Side-chain choices for a nanobody against a bacterial DUF488 domain-containing protein

The site on this bacterial DUF488 domain-containing protein is a mostly helical surface where leucines and aromatic rings lie among amides and charged groups. A binder has to cover the greasy parts while compensating any polar group that it strips of water.

Target sequence: MLYTASFYHPDHWVGTAYRISRAHPRGQRTNWETQPFLYPSRQLLTEYRDGDVDFAGLTERYREELRTNYNWEADFQDWLNSLKPDEDYTLLCFEPEGEPCHRRVAAAWLLETLPELKLGQMR

Starting nanobody: QVQLVESGGGLVQPGGSLRLSCAASGFRLFVYPMTWVRQAPGKGPEWIATIILFNEKYYADSTKGRFTISRDNAKNTLYLQMTSLKPEDTALYYCARLKGLRNSPLEFAYRGPGTQVTVSS

A model of the two together, with the target as the first chain:
Amino acid sequence: MLYTASFYHPDHWVGTAYRISRAHPRGQRTNWETQPFLYPSRQLLTEYRDGDVDFAGLTERYREELRTNYNWEADFQDWLNSLKPDEDYTLLCFEPEGEPCHRRVAAAWLLETLPELKLGQMR
Amino acid sequence: QVQLVESGGGLVQPGGSLRLSCAASGFRLFVYPMTWVRQAPGKGPEWIATIILFNEKYYADSTKGRFTISRDNAKNTLYLQMTSLKPEDTALYYCARLKGLRNSPLEFAYRGPGTQVTVSS
């Protein structure tokens, strides 16, 4: 199953946890893997932080970034193939539960890409 | 172990139709960019069609409108539906898993042995 969670709620992490933010919490244990192909670009994050793009605009451009990474990067294709429908995965980023976050966009994209993968809890 | 095995080739008259199959094992076919390529005797390989995520399809101009790439995720199988076949379509047809789309559509990570298509009166 596929889950999303905050770094700050490790009790909500299920199975293999992937950090999908460019930054990580300082002083926290690193019980996660990284997946750089799921990081939003620095440019997109800057535009969102500066208010040049809203979350709907971030969603559209982030999905195009994911498609580009899929198209060009064999290692990303291999990682997608490694995701098994009977295993659990959690996507991690900073935002509190209920706040807009690219982790939910990434989870939706993965569920579209891998129809055998089931939705867990989106926190 | 990655394996690709083509079938469905044969002898057909001009104007005829064939459906080629490519059975994949050792990986989930729908995750990767998959392609059909043909090679006629004494010629270099010719890209025919590619299918990627979300069923996006790309075709060479020489076969566009006559050939259709598709896949069945449950059977882990790639297809090429060929119609309005011409003698110049005579070739060895094989499927391949690409190294990604940045490179030439003829740069493969893996390919099958191919199936012969012969279009003759």
């Amino acid at each position: 199953m596929l889950y999303t969670a905050s770094f700050y709620h490790p009790d909500h992490w299920v199975g293999t946890a992937y950090r999908i933010s460019r930054a990580h919490p300082r002083g926290q244990r690193t019980n996660w893997e990284t997946q750089p192909f799921l990081y939003p670009s620095r440019q997109l994050l800057t535009e969102y932080r500066d208010g040049d793009v809203d979350f709907a605009g971030l969603t559209e451009r982030y999905r195009e970034e994911l498609r580009t990474n899929y198209n060009w990067e064999a290692d990303f294709q291999d990682w997608l193939n490694s995701l098994k429908p009977d295993e659990d995965y959690t996507l991690l980023c900073f935002e509190p539960e209920g706040e807009p976050c690219h982790r939910r966009v990434a989870a939706a994209w993965l569920l579209e890409t891998l129809p055998e993968l089931k939705l867990g809890q989106m926190r | 172990q990655v394996q690709l095995v083509e079938s469905g080739g044969g002898l057909v008259q001009p104007g005829g139709s064939l459906r080629l199959s490519c059975a994949a094992s050792g990986f989930r076919l729908f995750v990767y960019p998959m392609t059909w390529v043909r090679q006629a005797p004494g010629k270099g390989p010719e890209w025919i069609a590619t299918i990627i995520l979300f069923n996006e399809k790309y075709y060479a101009d020489s076969t566009k409108g006559r050939f259709t790439i598709s896949r069945d995720n449950a059977k882990n199988t790639l297809y090429l539906q060929m119609t309005s076949l011409k003698p110049e379509d005579t070739a060895l047809y094989y499927c391949a898993r690409l190294k990604g789309l940045r490179n030439s559509p003829l740069e493969f990570a893996y390919r099958g042995p191919g199936t012969q298509v012969t279009v003759s009166s």

All structures and outcomes here were computed, not measured. Numbering runs sequentially along each chain, with no antibody scheme, and all mutations are in the binder.

The first mutant, E56D, shortened a CDR2 glutamate that formed a salt bridge with target R67. The predicted verdict was a loss. No reliable binding mode emerged, but aspartate keeps the charge, so the likely problem was reach.

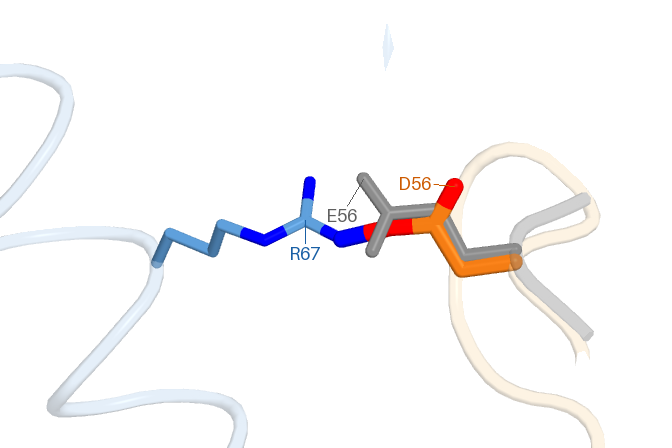
E56D is shown beside target R67, with the old side chain in gray, the new one in orange and the target in blue. The close-ups each come from a single predicted structure, whose polar contacts are dashed; the text goes by what most predictions agree on, which may be fewer bonds.

P33F replaced a CDR1 proline that rested against target Y70 and Q77. This binder was expected to bind far less tightly than the starting design. It could not be placed with confidence, perhaps because a large, rigid ring did not fit there.

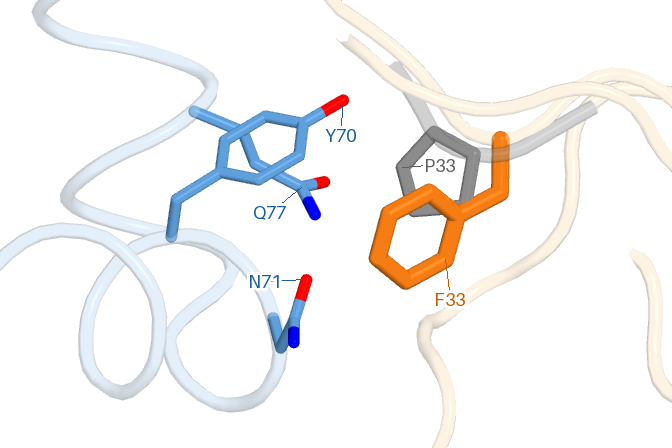
P33F is shown with target Y70, N71 and Q77.

V31I enlarged a CDR1 valine that touched target Q77, L80 and N81 and hydrogen-bonded through its backbone to Y70. The modelled hold on the target was stronger, making this the best design so far. Isoleucine kept those contacts and also reached target L114, suggesting that the extra carbon filled hydrophobic space. Elsewhere, binder R102 gained a salt bridge to target E73, while binder P33 and F54 lost contact with target Y70 and W109, respectively.

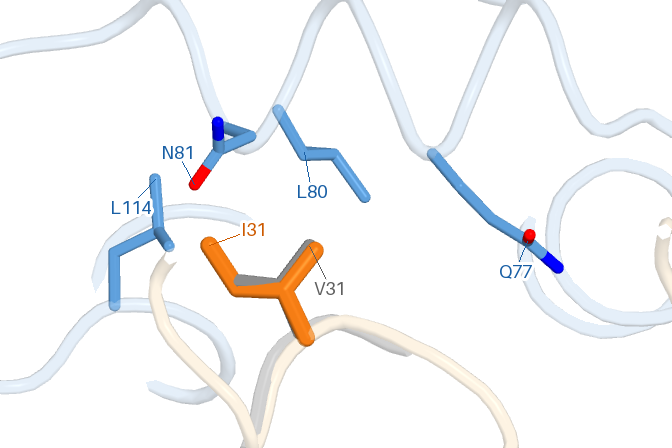
V31I is shown with target Q77, L80, N81 and L114.

R28Y/I31D changed that isoleucine along with a CDR1 arginine, which hydrogen-bonded to the target backbone at L80, N81 and L83 and paired with E116. Against the best design so far, predicted binding was far weaker, and the binder had no dependable placement. Removing the arginine's bonds and putting a carboxylate beside leucines could each have been costly.

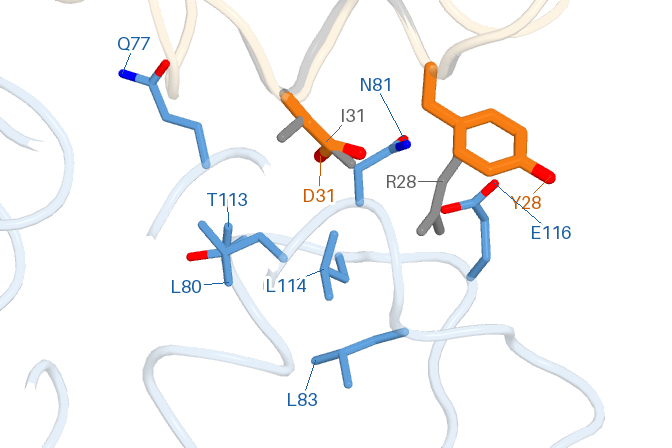
R28Y/I31D is overlaid on the earlier design's pose, with target Q77, L80, N81, L83, T113, L114 and E116.

Y32R replaced a CDR1 tyrosine that lay against target Q77, D78 and N81 and hydrogen-bonded to D78. The computed interaction lost a great deal of strength, leaving no trustworthy structure. Arginine can pair with aspartate in principle, but it apparently could not stand in for the ring and its hydroxyl.

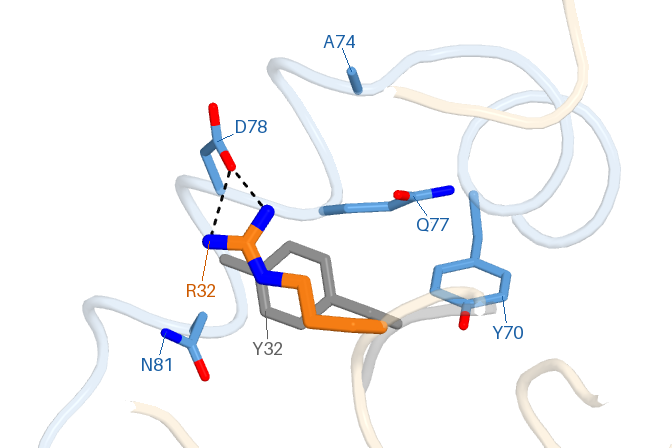
Y32R is shown with target Y70, A74, Q77, D78 and N81.

K99Y/L101K altered CDR3, where K99 grazed target A74 and L101 held target N71 through packing and a backbone-to-backbone hydrogen bond. The prediction came out as a loss. Y99 still only grazed A74, K101 gave up N71 and merely brushed target W72, and the salt bridge to target E73 disappeared. Losing the leucine's grip is a plausible cause, though neither mutation was tried alone.

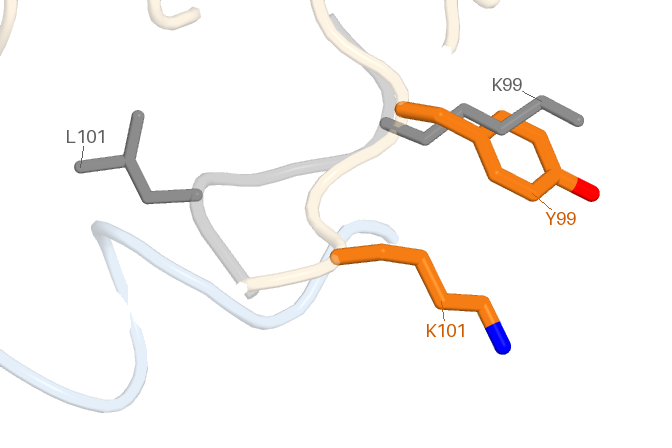
K99Y/L101K is shown with the old binder overlaid on the new pose and no target residue close enough to draw.

K99L/R102N changed the same lysine and the CDR3 arginine that leaned on target W72 and paired with E73. This binder was expected to bind far more weakly than the best design so far. Its placement was uncertain. The arginine had more contacts to lose, but the lysine mutation may have contributed.

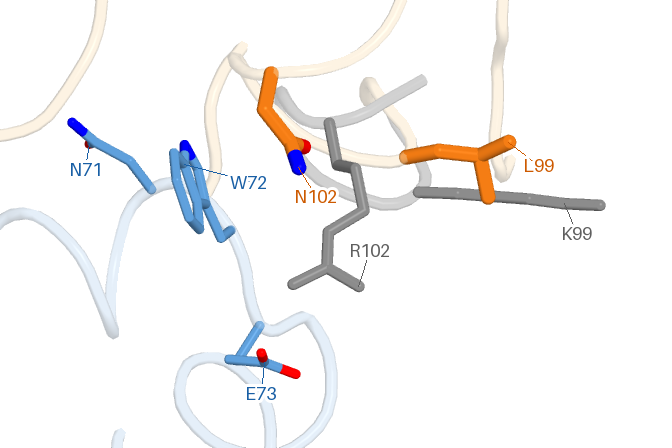
K99L/R102N is shown with target N71, W72 and E73.

R28S/G100A replaced the arginine bonded to the target backbone and E116, plus a CDR3 glycine that skimmed target N71 and Q77. The modelled hold was much weaker, with no convincing complex. Serine was probably too short to replace the arginine's bonds, and the alanine's effect could not be separated out.

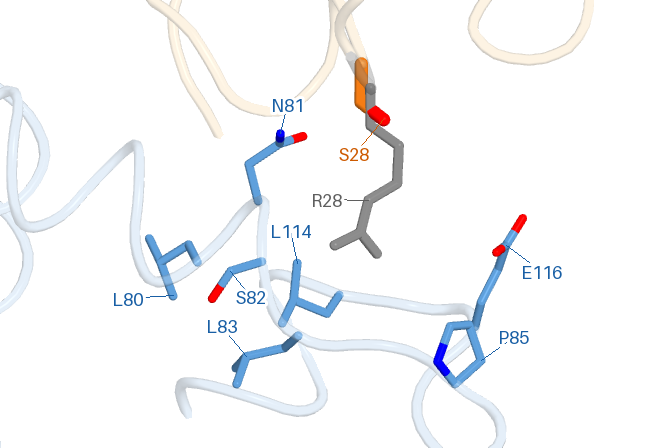
R28S is shown with target L80, N81, S82, L83, P85, L114 and E116.

R28Q changed that same arginine alone. Compared with the best design so far, it was predicted to be far weaker. No reliable contacts could be read, but a fairly long, neutral amide seemed a poor substitute for a charged group with several hydrogen-bond donors.

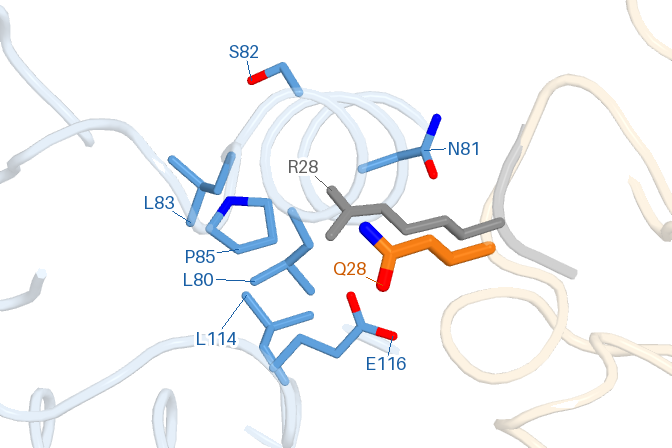
R28Q is shown with target L80, N81, S82, L83, P85, L114 and E116.

P33L replaced the proline, which now touched only target Q77. The computed interaction kept about the same strength, and the mutation was not carried forward. Leucine contacted target Y70 instead of Q77, which looked like an even trade.

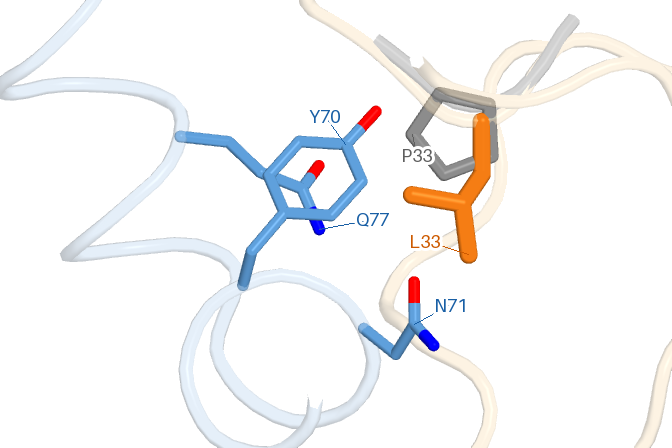
P33L is shown with target Y70, N71 and Q77.

F30V shrank a CDR1 phenylalanine that covered target L114 and P115. The predicted result was a loss. Valine made no lasting contact, presumably because it was too short, and binder F54 regaining target W109 did not make up the difference.

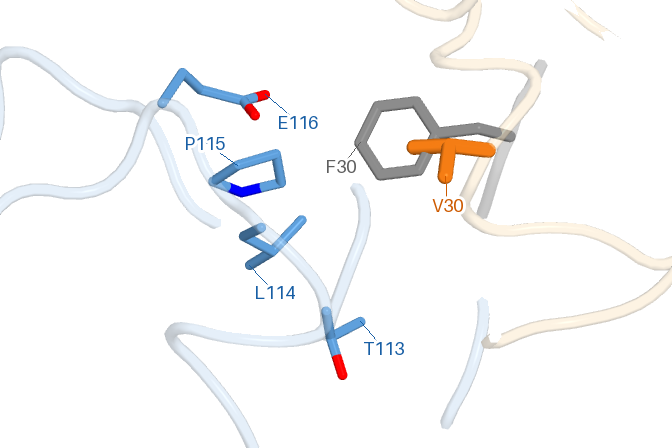
F30V is shown with target T113, L114, P115 and E116.

Y32S put a small hydroxyl side chain in place of the tyrosine lying on target Q77, D78 and N81. The binder was expected to bind much less tightly than the best design so far. It had no well-defined position, and a hydroxyl probably does little here without a ring to pack and carry it toward D78.

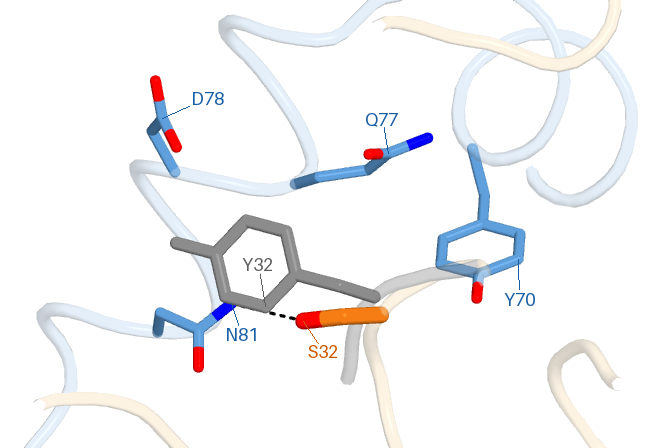
Y32S is shown with target Y70, Q77, D78 and N81.

F30Y/G100S added a hydroxyl to the ring on target L114 and P115, and a side chain to the glycine near target N71 and Q77. The modelled hold was stronger, and both mutations joined V31I in the best design so far. Y30 kept the ring's contacts and added packing and a hydrogen bond with target E116, while S100 bonded to the backbone of target W72. Either or both could explain the gain.

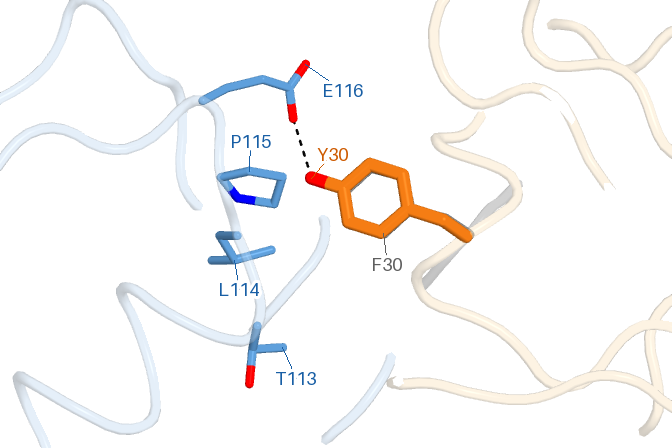
F30Y is shown with target T113, L114, P115 and E116.

R28N replaced the arginine that still engaged the target backbone and E116. Against the updated design, predicted binding was weaker. Asparagine bonded only to target N81, and binder Y30 also lost target L114 and E116. The arginine may therefore help seat its neighbors as well as make its own bonds.

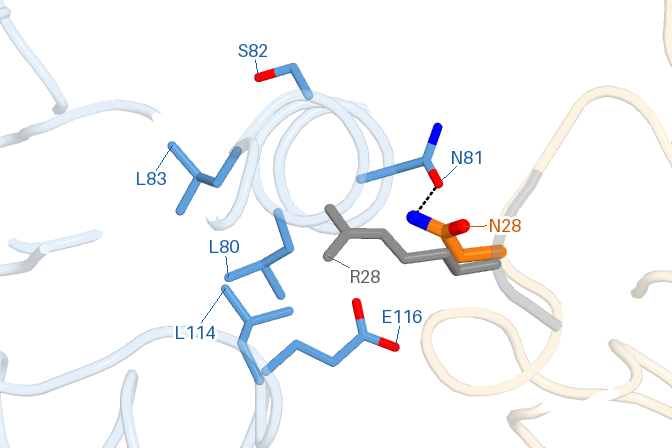
R28N is shown with target L80, N81, S82, L83, L114 and E116.

F54H/N103G changed a CDR2 phenylalanine resting on target E112 and a CDR3 asparagine with no consistent contact. The computed interaction stayed about as strong, and neither mutation was kept. Histidine exchanged the packing for a hydrogen bond to target T113, perhaps of similar worth, while G103 remained unengaged.

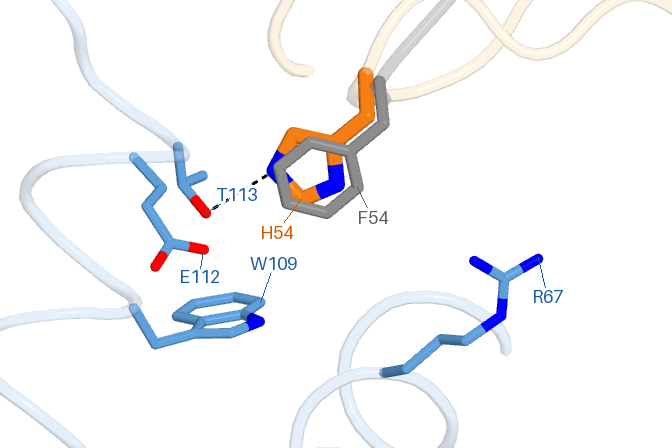
F54H is shown with target R67, W109, E112 and T113.

I31V/F54H combined that histidine with a return to valine at the position touching target Q77, L80, N81 and L114. The predicted verdict was roughly neutral, so the best design so far stood. Valine lost Q77 and L114, while histidine both touched target E112 and bonded to T113. Given the earlier V31I result, opposing effects may have cancelled.

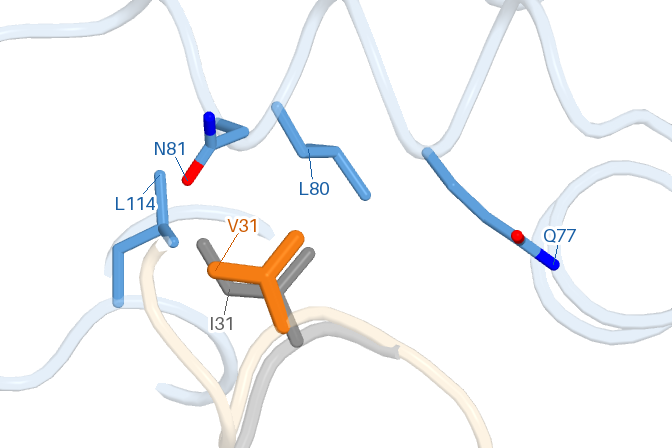
I31V is shown with target Q77, L80, N81 and L114.

Y32N replaced the tyrosine that covered target Q77 and N81 and bonded to D78. This binder was expected to bind less tightly than the best design so far. Asparagine made only a hydrogen bond to N81, apparently too little to repay the lost packing and the link to D78.

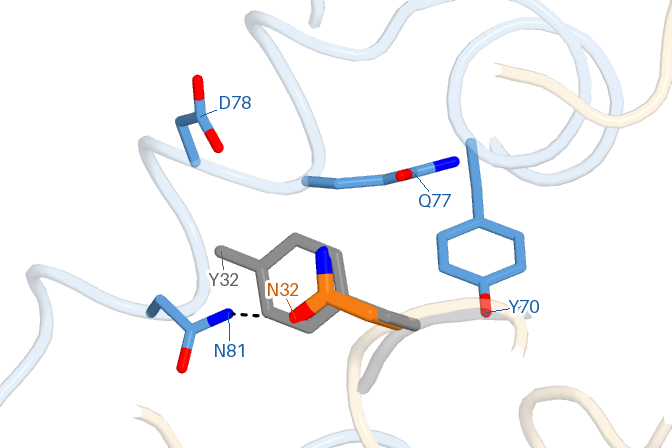
Y32N is shown with target Y70, Q77, D78 and N81.

P33L was tried again, now alongside Y30 and S100, with the proline still touching target Q77. The modelled hold was stronger, and the mutation was kept. This time leucine reached target Y70 without giving up Q77, and binder S100 gained packing against target W72. The contrast with its earlier neutral result suggests that its value depended on the surrounding loops.

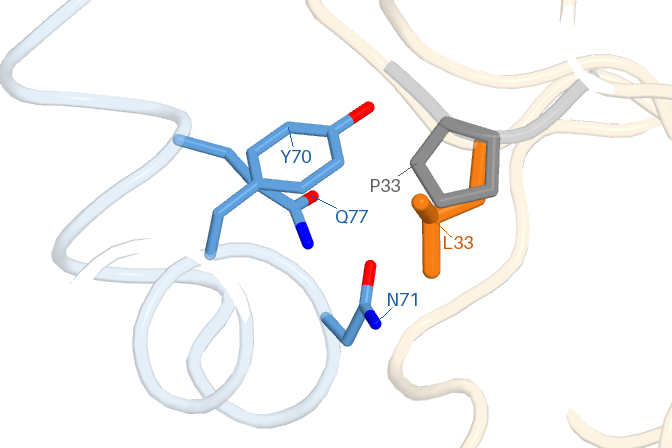
P33L is shown in this background with target Y70, N71 and Q77.

The best design overall was F30Y/V31I/P33L/G100S, predicted to bind far better than the start and modelled with a confident interface.

Final sequence: QVQLVESGGGLVQPGGSLRLSCAASGFRLYIYLMTWVRQAPGKGPEWIATIILFNEKYYADSTKGRFTISRDNAKNTLYLQMTSLKPEDTALYYCARLKSLRNSPLEFAYRGPGTQVTVSS

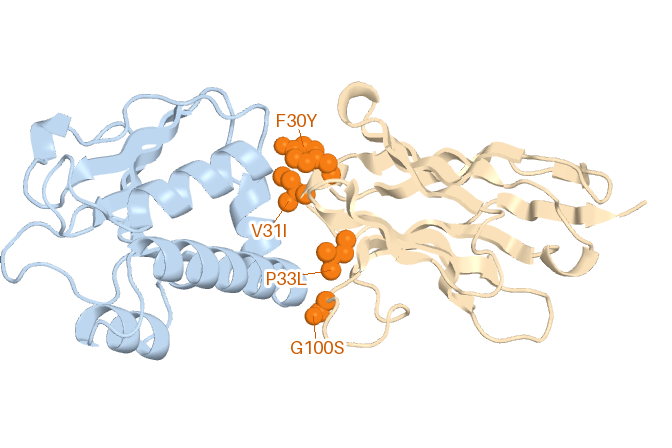
The whole final complex is shown with the target in pale blue, the binder in pale orange and the side chains that differ from the start as orange spheres.

The predictions favor a binder whose CDR1 carries much of the interface. Position 28 does best with arginine, which engages the target backbone at L80, N81 and L83 as well as the charge of E116. Position 32 does best with tyrosine, lying across target Q77 and N81 and bonding to D78. Between them, an aromatic ring at 30 and isoleucine at 31 cover the target's hydrophobic L80, L114 and P115. Tyrosine at 30 and serine at 100 were favored as a pair, and with them in place, so was leucine at 33 against target Y70.

Around that core, the predictions favor glutamate at binder position 56 to reach target R67 and, on evidence from double mutants only, binder L101 and R102 against target N71 and W72. Position 54 tolerated histidine in both pairings tried. The changes to avoid are shortening the side chains at 30, 32 or 56, removing the arginine at 28, and placing arginine at 32 or phenylalanine at 33. An acid at 31 is also suspect, though it was never tried alone.